# Nanobody substitutions against a carboxypeptidase regulatory-like domain-containing protein from Bacteroidota

Target sequence: MRKMRTLTIILTLATLATFTSCDCVQNVTGTVIDEQTEQPIQNAHVQKENKENDQADTDDKGNFEIMSISGGIFGCPPMTIIVSKEGYESKTLEIDNAQHETIKLQKIE

Starting nanobody (both chains are numbered sequentially): DVQLQASGGGSVQAGGSLRLSCVASQNISSFDAVGWYRQVPGSQRERVALIFDERTFYAGSVEGRFTISRDNAKNSIYLQMNNLKPEDSAVYYCRAARRKAYWGQGTQVTVSS

Structure prediction before any mutation:
């Protein structure tokens, strides 16, 4: 048996690998507020699910911008983020790329 | 707290070049994202060039014409803009971020035909 068919499969996989190496920058913004008082929550932690080093903290107005690098053949996929703050229940949500979300956290009593 | 000061904007004829500079009050080596953004009146601010985790990204409309760089020793971020076009006219902002983002004041770039 010739090895040419195995080489063909390898070449095809290599072509697909190069195509899937296209990276995009995910960029999501939002505002984190207390659900009851609607006051901004400063220093809330925002991280990408399963990629903890891609993170941001909210500013004094509760605003954040979180960035990550993702592979995408047809643009940047949505980002799943985890929003947390001591004394509040953590919240996990999916946000479309380049969207802004108001995120309300519930206090733990 | 980090202060960023952007400069180098101005008026230039199409085909010309400009170099924008942004000086940080702290060592920029501590940031994992540094970039340049621009805004045209009536539009959203858009990313033009970015260094993120030591990789460089450009908007398609400026790729091959603009070059972002940073000089950690000078606490500076640069945008070299070559072969400028009227559609590049905008206010340009620098940004540096790690967990929080800091923005420079805008510098106007105007490209005339």
């Amino acid at each position: 048996m010739r090895k040419m068919r195995t080489l063909t499969i390898i070449l095809t996989l290599a072509t697909l690998a190069t195509f899937t190496s296209c990276d995009c920058v995910q960029n999501v913004t939002g505002t984190v507020i207390d659900e009851q008082t609607e006051q901004p929550i400063q220093n809330a932690h925002v991280q990408k699910e399963n990629k903890e080093n891609d993170q941001a903290d909210t500013d004094d107005k509760g605003n954040f911008e979180i960035m990550s690098i993702s592979g995408g053949i047809f643009g940047c996929p949505p980002m799943t983020i985890i929003v947390s703050k001591e004394g509040y229940e953590s919240k996990t949500l999916e946000i479309d790329n380049a969207q802004h979300e108001t995120i309300k956290l519930q206090k733990i009593e | 707290d980090v202060q960023l000061q952007a400069s180098g904007g101005g008026s230039v004829q199409a085909g010309g070049s400009l170099r924008l500079s942004c000086v940080a009050s702290q060592n920029i080596s501590s940031f994992d994202a540094v970039g340049w953004y621009r805004q045209v009146p009536g539009s959203q601010r858009e990313r033009v060039a970015l260094i993120f985790d030591e990789r460089t990204f450009y908007a398609g409309s400026v790729e091959g014409r603009f070059t972002i760089s940073r000089d950690n020793a000078k606490n500076s971020i640069y945008l070299q803009m070559n072969n400028l076009k009227p559609e590049d006219s905008a206010v340009y902002y620098c940004r540096a971020a790690r967990r929080k983002a800091y923005w420079g004041q805008g510098t106007q770039v105007t490209v005339s035909s």

All structures and binding effects described here come from computation rather than measurement.

## R99→G

R99, in the nanobody's CDR3, lies against target Q55 and D57, holding D57 through a salt bridge and a hydrogen bond between backbones. Glycine is predicted to weaken binding, so the starting design remains the incumbent. The variant has no reliable placement, perhaps because glycine removes the side chain and loosens the loop.

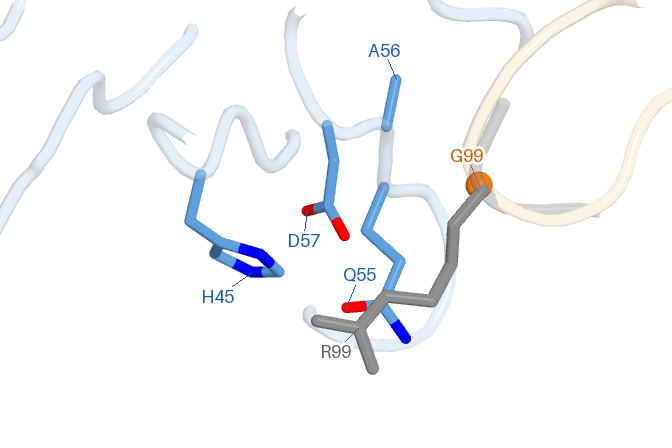
R99→G overlaid on the incumbent's pose near target Q55, A56 and D57, with the old side chain gray, the new residue orange and target residues blue. Here and below, any dashes link polar atoms that lie close in one sampled model; the description keeps to bonds found in a majority of the models.

## L50→A + R99→K

L50 in CDR2 rests on target V25 and M67, and R99 pairs with target D57. Together, these substitutions are predicted to weaken binding greatly and are dropped. The pose becomes uncertain. Alanine may leave a hydrophobic gap, and lysine may imitate arginine poorly, but their effects cannot be separated.

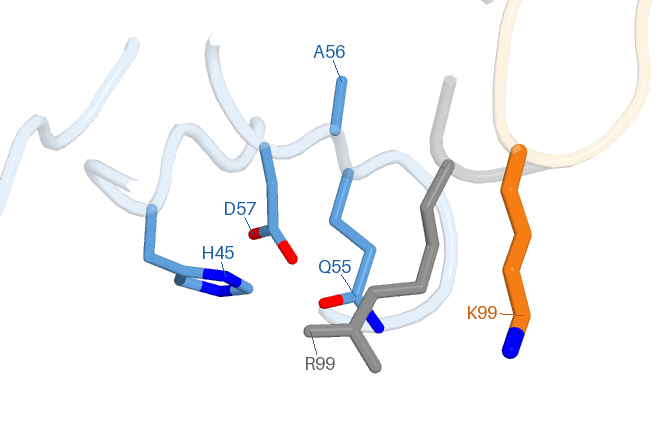
R99→K beside target Q55, A56 and D57.

## R95→F

CDR3 residue R95 forms a salt bridge with target E65. Phenylalanine is predicted to weaken binding sharply, leaving the incumbent in place. No dependable complex emerges, plausibly because an uncharged ring deprives the glutamate of its partner.

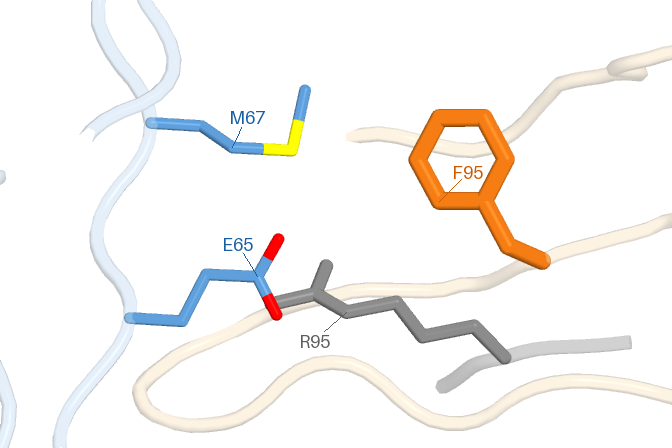
R95→F near target E65 and M67.

## R99→H

This variant puts histidine in place of the arginine that touches target Q55 and D57. It is predicted to weaken binding and is set aside. Its placement is doubtful, and the short, mostly neutral ring may fit this surface less well than arginine's flexible stem.

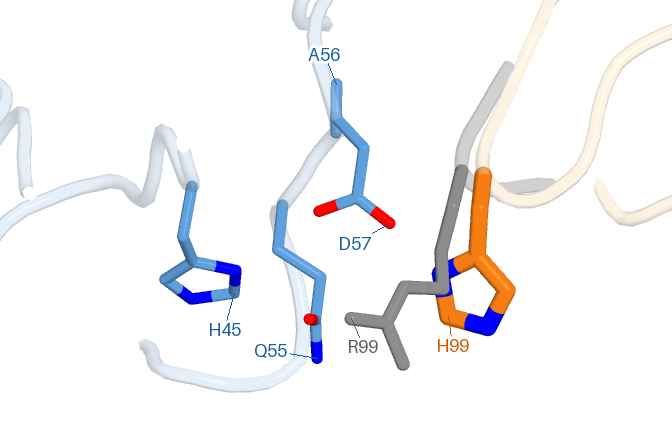
R99→H alongside target Q55, A56 and D57.

## R99→S

Serine next replaces the same arginine, with its salt bridge to target D57. The substitution is predicted to weaken binding, and R99 stays. The model settles on no clear pose. A small polar side chain probably covers too little of the target.

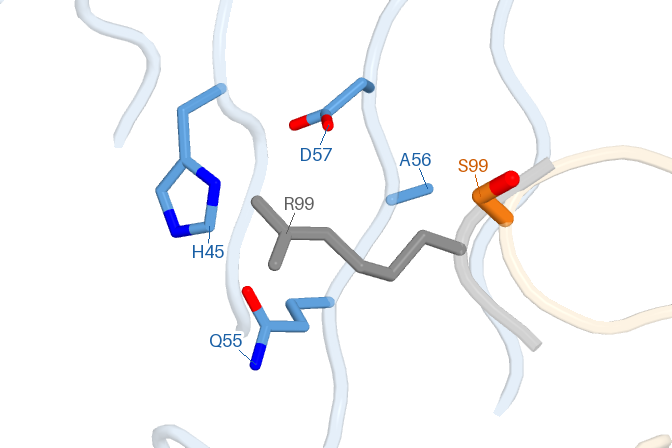
R99→S with target Q55, A56 and D57.

## R95→L

Leucine takes the place of R95, the partner of target E65. The incumbent holds, as this variant is predicted to weaken binding substantially. Again the pose is unreliable. Both aromatic and aliphatic replacements fare badly, suggesting that the positive charge matters here.

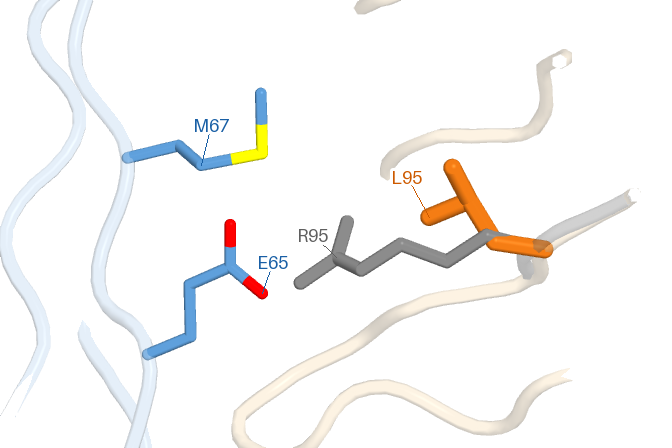
R95→L superimposed on the incumbent's pose near target E65 and M67.

## R99→L

Here R99, which contacts target Q55 and D57, becomes leucine. This is predicted to strengthen binding, and the variant becomes the incumbent.

The salt bridge disappears, but L99 keeps the backbone hydrogen bond to target D57, still touches Q55 and D57, and adds A56. Given the results with glycine, histidine and serine, the position seems to need a well-fitting aliphatic surface more than a charge. Even polar target residues offer carbon atoms for such packing.

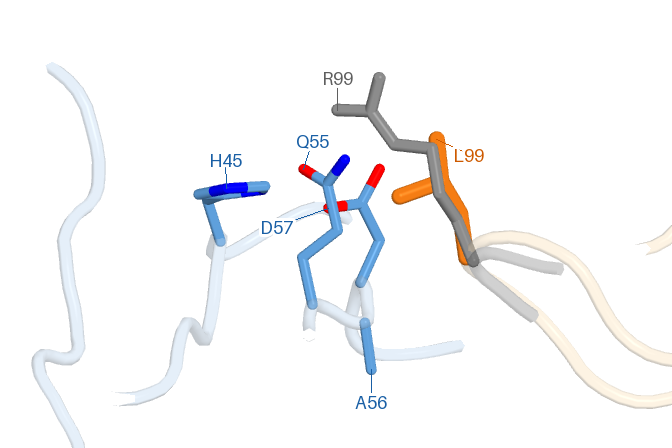
R99→L next to target Q55, A56 and D57.

## F52→L

F52 in CDR2 sits against target M67, S68 and I69. Leucine is predicted to strengthen binding and joins L99 in the new incumbent. It touches the same residues, so the contacts alone do not explain the gain. A smaller, more flexible hydrophobic side chain may settle more comfortably on this patch.

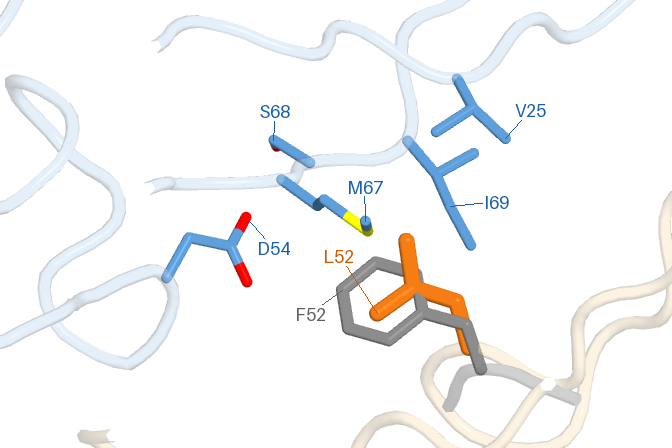
F52→L among target V25, M67, S68 and I69.

## D32→E

D32 in CDR1 only grazes target N53. Lengthening it to glutamate leaves predicted binding essentially unchanged, and D32 is retained. E32 makes no persistent contact, as might be expected at the edge of an interface.

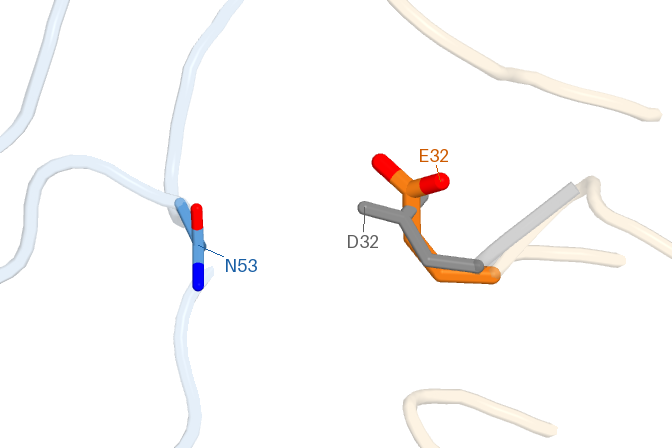
D32→E near target N53.

## R95→K + K100→L

In CDR3, R95 pairs with target E65, while K100 hydrogen-bonds to target N43 and leans on D57. The double substitution is predicted to strengthen binding, and both changes enter the incumbent.

K95 preserves the salt bridge that phenylalanine and leucine could not make. L100 gives up the hydrogen bond but lies against target D57 and D59, possibly extending the packing begun by L99. Neither substitution is tested alone, so the credit belongs to the pair.

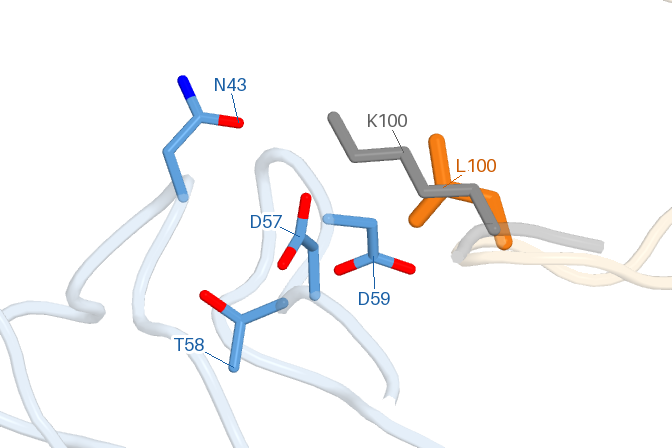
K100→L beside target N43, D57, T58 and D59.

## D53→K

D53 in CDR2 sits close to another negative charge, target D54. Reversing the nanobody's charge here is predicted to weaken binding, so the aspartate stays. K53 does form a salt bridge with target D54, which leaves the loss unexplained by the contacts. One possibility is that aspartate helps shape the CDR2 turn.

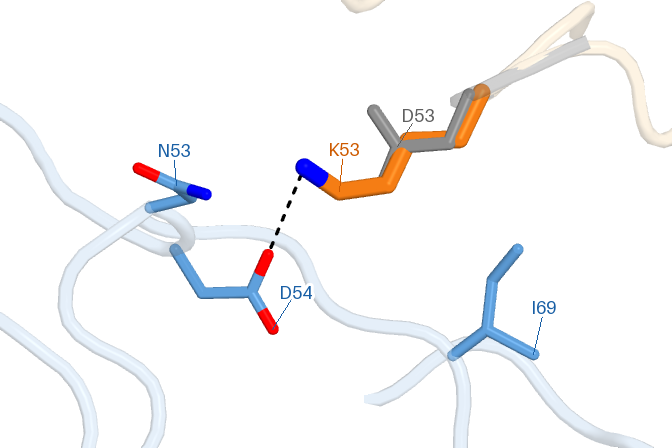
D53→K near target N53, D54 and I69.

## L52→I

L52, which covers target M67, S68 and I69, is exchanged for its isomer. Isoleucine is predicted to weaken binding severely and is not kept. The complex no longer has a trustworthy pose. Unlike leucine and phenylalanine, isoleucine branches right beside the backbone, which may crowd the loop or the target.

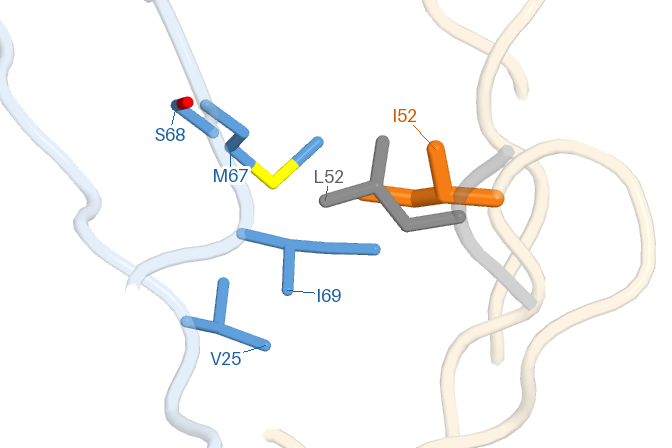
L52→I overlaid on the incumbent's pose by target V25, M67, S68 and I69.

## F57→L + L99→Y

The nanobody's F57, in CDR2, contacts target V25 and I69, and L99 runs along target Q55, A56 and D57. This combination is predicted to weaken binding markedly and is discarded. Its placement is uncertain. Shrinking position 57 could open a gap, and tyrosine could be too bulky at 99, but either or both may be responsible.

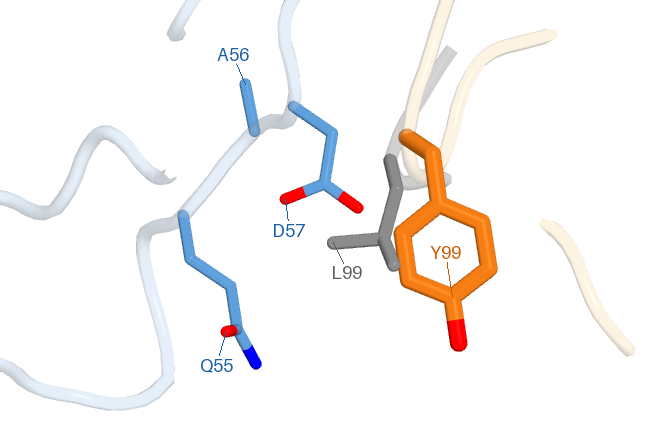
L99→Y superimposed on the incumbent's pose near target Q55, A56 and D57.

## R98→Q

R98 in CDR3 makes only glancing contact with target Q55. With glutamine, predicted binding is about the same, and the incumbent keeps R98. Q98 brushes the same residue just as lightly, suggesting that this charge contributes little.

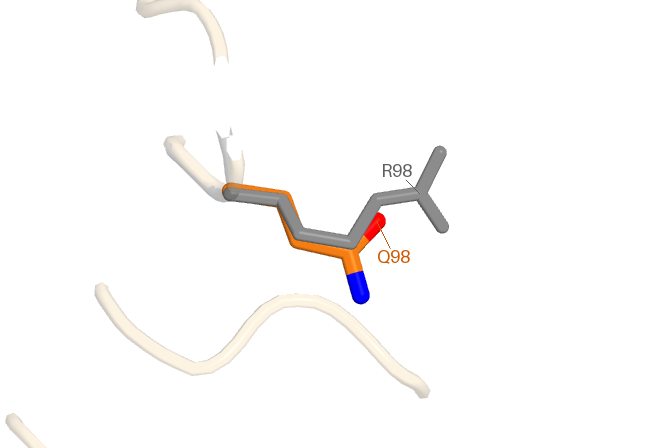
R98→Q, with no target residue near enough to be drawn.

## L99→G + L100→K

The adjacent CDR3 leucines together cover target Q55, A56, D57 and D59. Replacing both is predicted to weaken binding considerably, so they remain.

The backbone of G99 now hydrogen-bonds to that of target E65 instead of D57. K100 scarcely reaches target D59, and the nanobody's L52 picks up target V25. These changes suggest that the loop shifts once its leucine packing is gone, though neither substitution can be singled out.

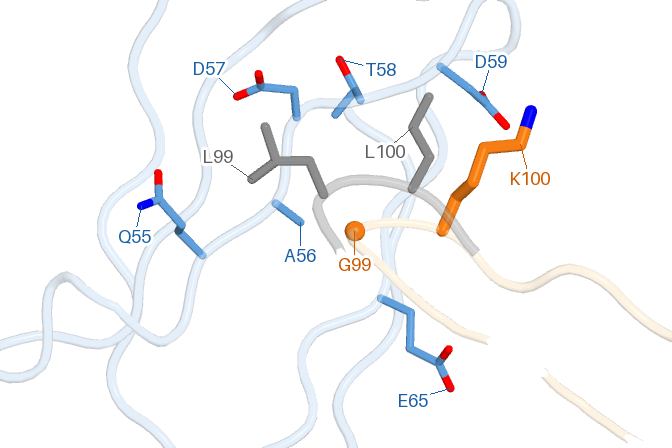
L99→G + L100→K near target Q55, A56, D57, D59 and E65.

## L52→R + D53→N

In CDR2, L52 meets target M67, S68 and I69, and D53 neighbors target D54. The variant is predicted to weaken binding by a wide margin and is not adopted. No convincing pose is found. Arginine may be unwelcome on a largely hydrophobic patch, and losing the aspartate may also hurt, as it appears to in D53→K.

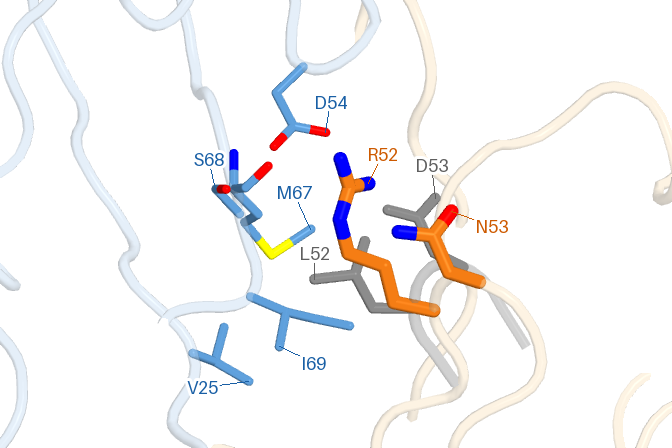
L52→R + D53→N overlaid on the incumbent's pose near target D54, M67, S68 and I69.

## L99→S

Serine replaces L99, which spans target Q55, A56 and D57. On its own, this substitution is predicted to weaken binding drastically, and the incumbent stands. S99 still touches target D57 and keeps the backbone hydrogen bond, but it loses Q55 and A56. The hydrogen bond thus seems insufficient without side-chain packing around it.

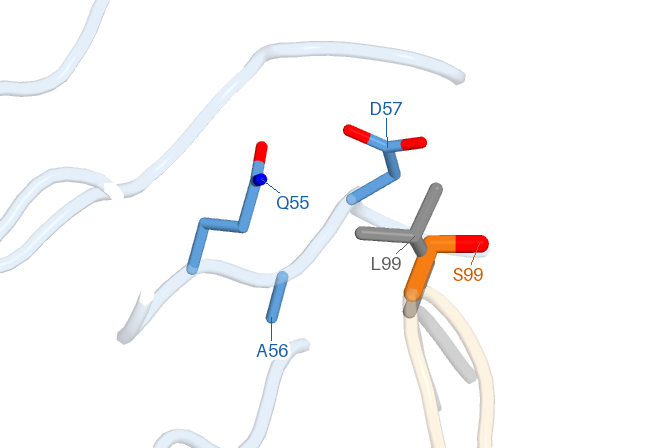
L99→S beside target Q55, A56 and D57.

## The resulting nanobody

The best design carries F52→L + R95→K + R99→L + K100→L. It is predicted to bind far more strongly than the starting nanobody, and its interface is modelled with confidence.

Final sequence: DVQLQASGGGSVQAGGSLRLSCVASQNISSFDAVGWYRQVPGSQRERVALILDERTFYAGSVEGRFTISRDNAKNSIYLQMNNLKPEDSAVYYCKAARLLAYWGQGTQVTVSS

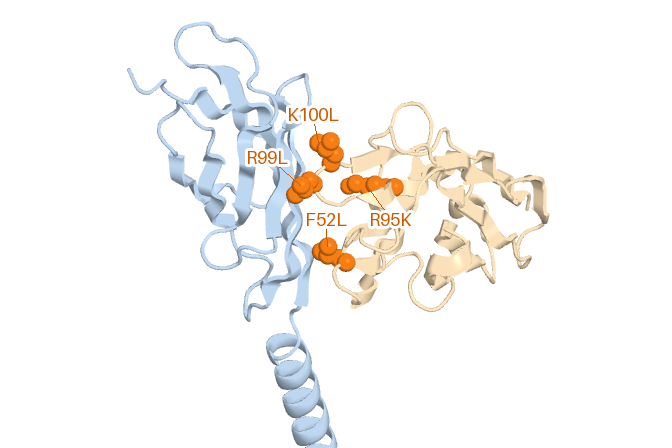
The final complex, with the target pale blue, the nanobody pale orange and the substituted side chains as orange spheres.

## What this target wants from a binder

The predictions favor hydrophobic cover over the target's V25, M67 and I69, supplied by the nanobody's L50, L52 and F57. Position 52 does best with leucine, better than with phenylalanine and much better than with isoleucine. L50 and F57 seem worth keeping, although each is changed only alongside another substitution. Framework R47 also touches target V25, and CDR2 R55 pairs with target D23 and touches I69, but neither is tested.

In CDR3, the predictions favor a positive charge at 95, facing target E65, and leucine at 99, lying along target Q55 to D57 with its backbone bonded to D57. Leucine at 100, against target D57 and D59, is favored in combination with K95. The peripheral positions 32 and 98 appear indifferent to the substitutions tried.

The modelled results argue against hydrophobic residues at 95, against glycine, serine or histidine at 99, and against lysine at 53. Although the site is rich in acidic residues, a salt bridge is no guarantee of better predicted binding: one is given up at 99 for a gain, and one is made at 53 for a loss.